Our starting design is a 71-residue minibinder, and it lies against a FeS cluster biogenesis domain-containing protein from an unclassified Chloroflexota bacterium. Every structure and binding verdict here is computed; none is measured.

The target: MVELTPVALEKLNEVRGAAPERPILRVYVAGRSCSGYQYGLALDDAPSTDDTVFERGGITIAVDPVSAPYVEGATIDHVETSDGTGFTVRNERYASDGGCGSGGCACGNR

The starting binder: PPNRAYLHSFNAKRGGVMQEYILLLERRRRNTWLGRAFYRENGVLRPRTFTITARSLMEARRRLEELIRRQ

Backbone model:
């Protein structure tokens, strides 16, 4: 299950209106880093055969079977900061403060 | 996998003001990408389309961002 904030929903609807040939919002794992999983967003014209498909806020969302366990519980947001504005994807399940707590993933501290 | 358009956010100055661009990048061929950059003008998102030669999504994104900065 994936959550969308109201701001993210508004922005995605604007983009989807400008790209109506691709009505499907795809959420996927783009990679893994020391700080956790890196998520990506895409627009597709149709879901794939094995996708998990559901609706949130009027948007049809598709998640491929490999990404699905890692996308579960994610929140898609659109934030404004002093450094810029953009889409973010966070997942409390895999979030960490640098990925290197008291002995987890080491990022060259030694 | 089918033809998907990867979604990214990009921020750059336009007229001295930081402006968000929303990028859609899709592979057309092995080394050819279609990049669409959306920016807000008069309350409306306006698309601008570029054809990009790149071997990867990362390269295509970098080149699209470069083209936007040159406007």
């Amino acid at each position: 299950m994936v959550e969308l904030t109201p701001v993210a929903l508004e922005k995605l609807n604007e983009v989807r209106g400008a790209a109506p040939e691709r009505p499907i919002l795809r959420v996927y794992v783009a990679g893994r880093s020391c700080s956790g999983y890196q998520y990506g967003l895409a627009l597709d014209d149709a879901p794939s055969t094995d996708d998990t498909v559901f609706e949130r806020g009027g948007i049809t969302i598709a998640v491929d079977p490999v990404s699905a366990p890692y996308v579960e519980g994610a929140t898609i947001d659109h934030v404004e900061t002093s450094d810029g504005t953009g889409f973010t994807v966070r997942n409390e399940r895999y979030a960490s403060d640098g990925g290197c707590g008291s002995g987890g993933c080491a990022c060259g501290n030694r | 996998p089918p033809n998907r358009a990867y979604l990214h956010s990009f921020n750059a100055k336009r007229g001295g003001v930081m402006q968000e661009y929303i990028l859609l990048l899709e592979r057309r061929r092995r080394n050819t990408w279609l990049g669409r950059a959306f920016y807000r003008e008069n309350g409306v998102l306006r698309p601008r389309t570029f054809t990009i030669t790149a071997r990867s999504l990362m390269e295509a994104r970098r080149r699209l961002e470069e083209l936007i900065r040159r406007q």

The binder's first strand pairs with a target strand, its A5 and L7 making backbone hydrogen bonds to the target's L43 and L41. On the second strand, I22 and L24 cover the target's V15, F87 and L43. Around them, binder E26, R36 and R40 form salt bridges with target R22, E21 and E14. Each step mutates the best design so far, which we call the parent sequence.

## Step 1: The N-terminus

With P1S, the design is predicted to bind much better. The proline has no lasting target contact, whereas serine brushes the target's D44 and S48, and binder R4 now leans on D44. A more flexible terminus may let this end settle, though such light contacts hardly explain so large a gain. P1S enters the parent sequence.

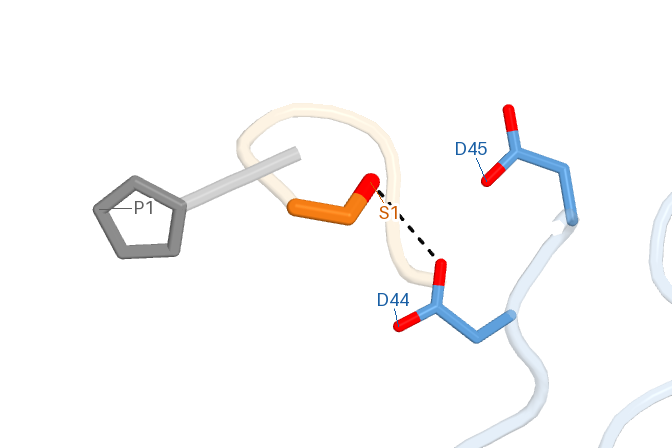
P1S near target D44 and D45, with the old side chain gray, the new one orange and target residues blue. Here and below, any dashes link polar atoms that lie close in one sampled model; the discussion ignores those that don't recur across predictions.

## Step 2: The second strand

E20G+L24F is predicted to bind worse. Glycine gives up the glutamate's hydrogen bond to target H78 and only grazes T85, while phenylalanine touches target V15 and L43, as leucine does. Hydrogen bonds appear elsewhere, but binder R36 loses its salt bridge to target E21. Glycine, a poor strand former, is a plausible culprit, yet we cannot separate the mutations. Neither is kept.

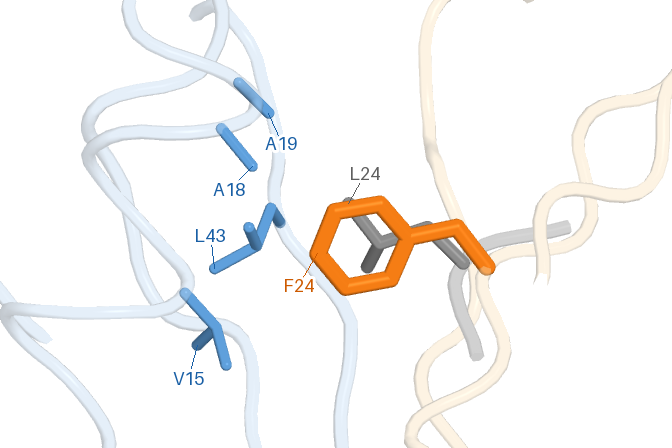
L24F with target V15, A18, A19 and L43.

## Step 3: Position 48

Next comes R48L, and predicted binding is better. Neither side chain on this fourth-strand site holds a contact with the target, so the interface offers no explanation. The effect may come through the binder's own fold or charge. We carry R48L forward.

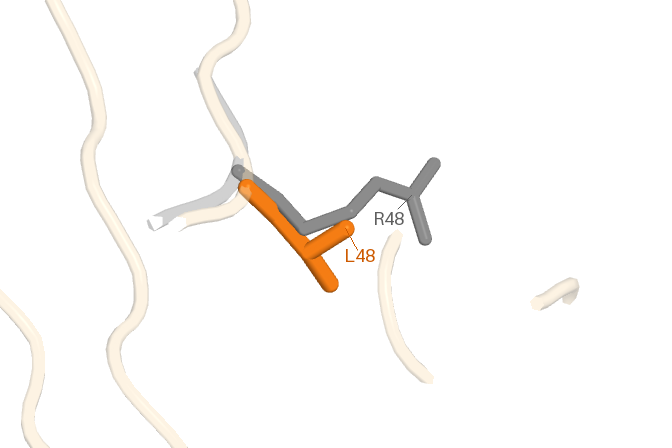
R48L, with no target residue near enough to draw.

## Step 4: Position 49

T49V leaves predicted binding about the same. Replacing a hydroxyl with a methyl preserves the branched shape that suits strands, and neither residue engages the target. We keep threonine.

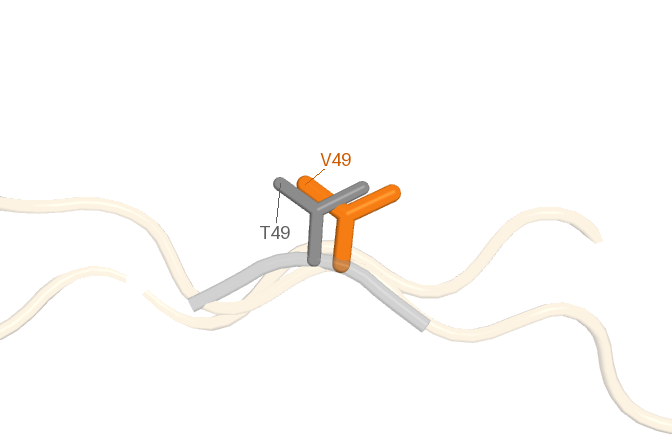
T49V, with no target residue in range.

## Step 5: Position 17

For V17K, the prediction is essentially unchanged. This second-strand position makes no persistent target contact with either residue, so the added charge presumably has no partner. Valine stays.

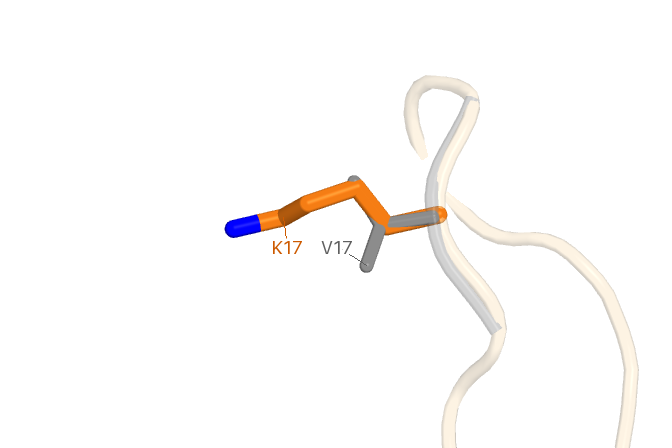
V17K, too far from the target for any of its residues to appear.

## Step 6: Position 47

P47V is predicted to bind about as well as the parent sequence. Both residues stay clear of the target, and the only addition is a touch between binder A5 and target R22. The proline remains.

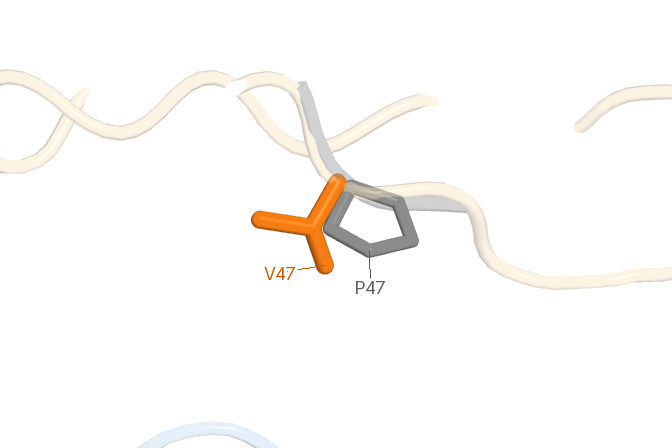
P47V, with no target residue close by.

## Step 7: The first strand

L7E+N11Q is predicted to bind much worse. In the parent sequence, L7 rests against target L41 and F87, and N11 hydrogen-bonds to the backbone of target T85. The variant cannot be placed on the target with confidence, so we have no new contacts to read. Burying a carboxylate among hydrophobic residues is probably costly, though N11Q may contribute. We discard both.

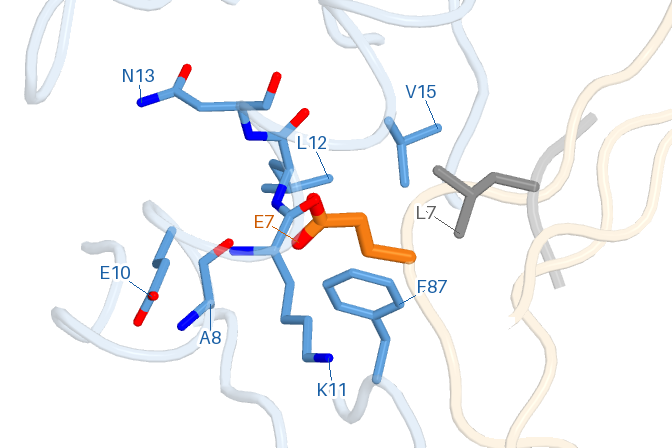
L7E laid onto the earlier design's pose, with target residues including L12, V15 and F87.

## Step 8: Position 20

E20Y makes no real difference to predicted binding. Tyrosine retains the hydrogen bond to target H78 and the contact with T85, and its ring also lies against H78 and G86. Either polar side chain apparently does the job, so we keep glutamate.

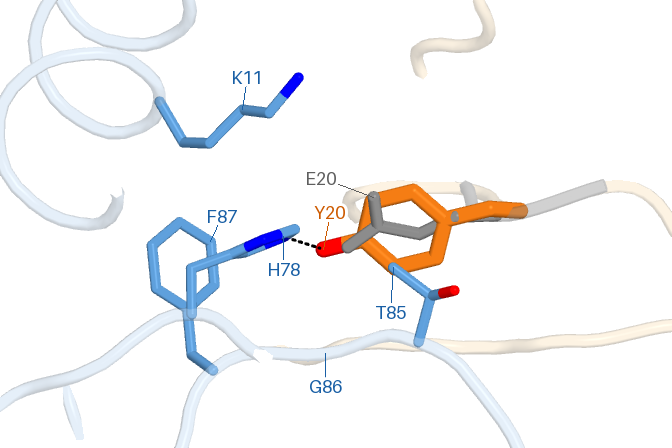
E20Y with target K11, H78, T85, G86 and F87.

## Step 9: Position 26

With E26W, predicted binding holds level. Glutamate forms a salt bridge with target R22 but sits near the like-charged E21. Tryptophan rests against R22 instead, and binder R36 loses both its bridge to E21 and its uncomfortable closeness to R22. These gains and losses may cancel. E26 stays.

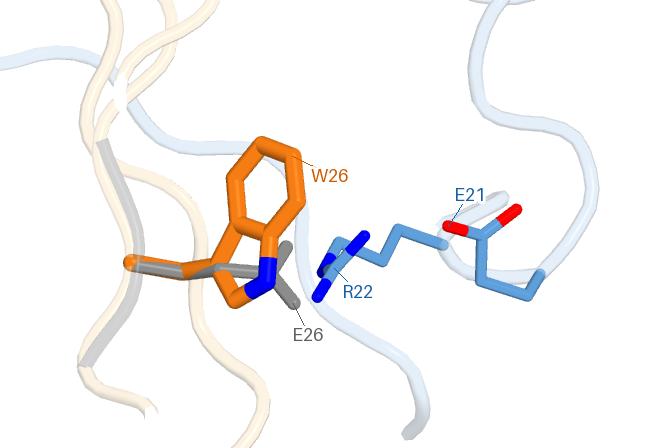
E26W beside target E21 and R22.

## Step 10: Positions 1 and 11

Predicted binding is worse for S1N+N11T. Asparagine at the terminus trades serine's light contacts for a hydrogen bond to target D45. Threonine keeps the contact with target G84 and the hydrogen bond to T85's backbone, but no longer nestles against T85. That looser fit could matter, although neither mutation is tested alone. Both are dropped.

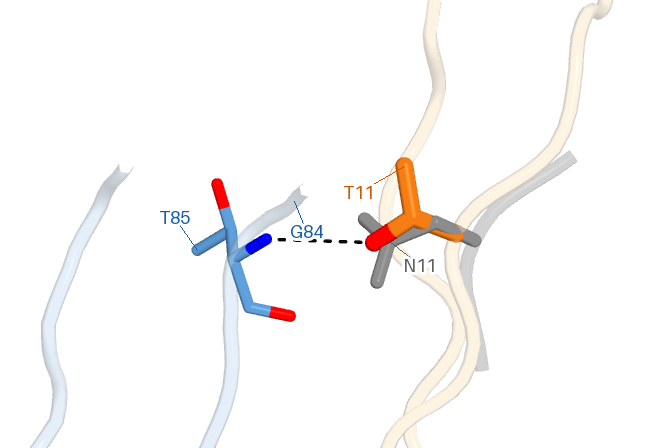
N11T with target G84 and T85.

## Step 11: Position 7

L7I is predicted to bind much as the parent sequence does. Isoleucine preserves the backbone hydrogen bond to target L41 and the contacts with L41 and F87, and also reaches A42 and L43. This hydrophobic patch seems to accept either shape. We retain leucine.

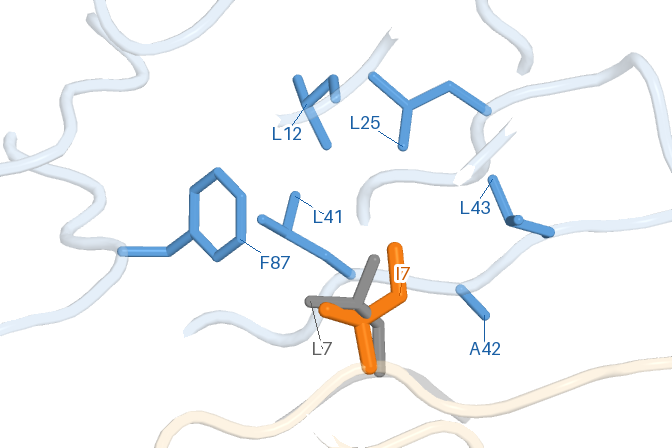
L7I among target L12, L25, L41, A42, L43 and F87.

## Step 12: Positions 8 and 9

H8Y+S9A is predicted to bind better. Position 8 has no regular target contact before or after. Alanine still lies against target G86 but lacks serine's hydrogen bond to the F87 backbone. Meanwhile, binder E20 gains a salt bridge to target K11 and a hydrogen bond to T85, and binder R40 escapes the like charge of K11, though R4 loses a bridge to target D44. The rearrangement may explain the gain, but neither mutation can claim it alone. Both join the parent sequence.

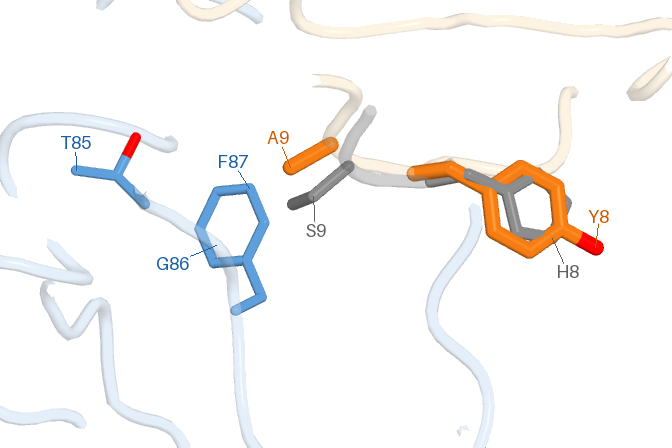
H8Y+S9A with target T85, G86 and F87.

## Step 13: Position 24

L24R leads to much worse predicted binding. Leucine covers target V15 and L43; arginine abandons both, hydrogen-bonds to the backbone of target A18 and approaches the positive R22. Binder L7 also loses target F87, and R36 its bridge to target E21, while R4 regains D44. The charge probably disrupts the hydrophobic center of the interface. Leucine stays.

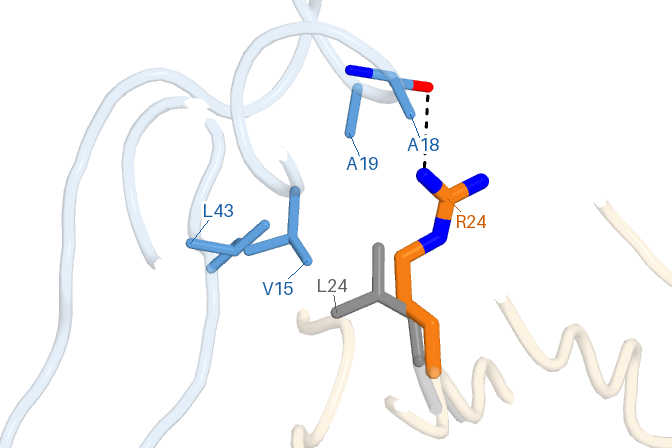
L24R with target V15, A18, A19 and L43.

## Step 14: Position 9

After A9V, the prediction barely moves. Valine touches target F87 as well as G86, but binder I22 loses its own contact with F87. One contact seems simply to replace another, and we keep alanine.

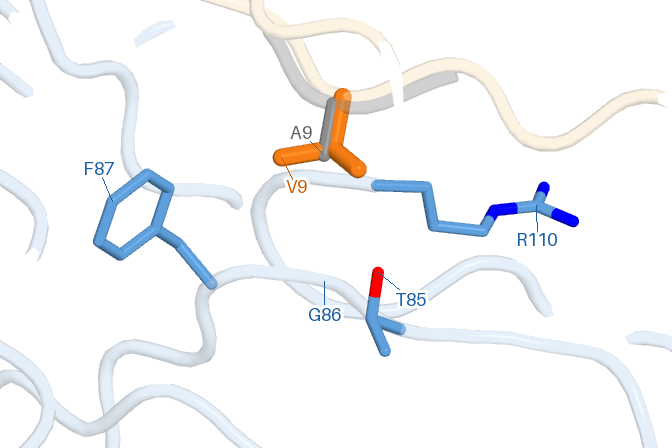
A9V with target T85, G86, F87 and R110.

## Step 15: Position 45

L45V is neutral for predicted binding. In the parent sequence, this fourth-strand leucine only skims target E14 and A18, while valine sits against E14. The site looks too peripheral for the swap to count, so L45 remains.

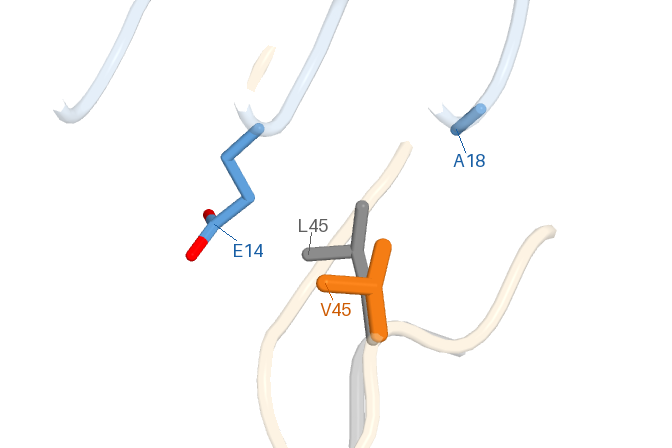
L45V beside target E14 and A18.

## Step 16: Position 7

With L7R, the design is predicted to bind much worse. Leucine pairs with the target's L41 backbone and fits against L41, L43 and F87, whereas the arginine variant finds no reliable placement. Here the mutation is alone, which supports the inference that this patch rejects charged side chains. We keep leucine.

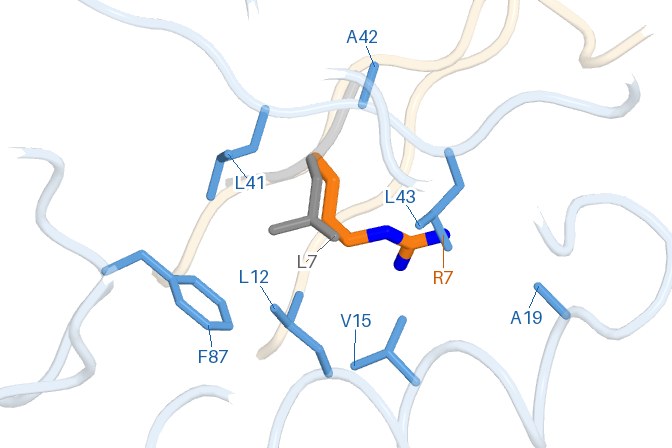
L7R laid onto the earlier design's pose, with target residues including L41, L43 and F87.

## What the target wants

The best design carries P1S+H8Y+S9A+R48L. It is predicted to bind much better than the start, and its interface is modelled with confidence.

The final binder: SPNRAYLYAFNAKRGGVMQEYILLLERRRRNTWLGRAFYRENGVLRPLTFTITARSLMEARRRLEELIRRQ

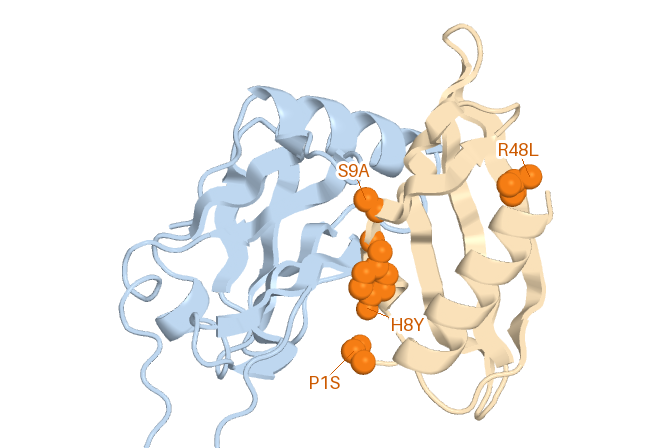
The final complex, target pale blue and binder pale orange, with side chains that differ from the start as orange spheres.

The predictions favor a strand that pairs with target L41 and L43 through binder positions 5 and 7, backed by hydrophobic side chains over target V15, L41, L43 and F87. That means leucine or isoleucine at binder position 7 and leucine at 24, alongside the untested I22. Above all, avoid charge here: arginine at either 7 or 24 is enough for a large predicted loss.

The rim is more forgiving. Binder position 20 takes glutamate or tyrosine, each hydrogen-bonding to target H78; position 26 takes glutamate or tryptophan against target R22; and position 9 takes alanine or valine over target G86. Asparagine is the safer choice at 11, and glycine at 20 is suspect, though both lessons rest on paired mutations. Finally, the predictions favor serine over proline at position 1, leucine at 48, and Y8 together with A9, even though these make little direct contact with the target.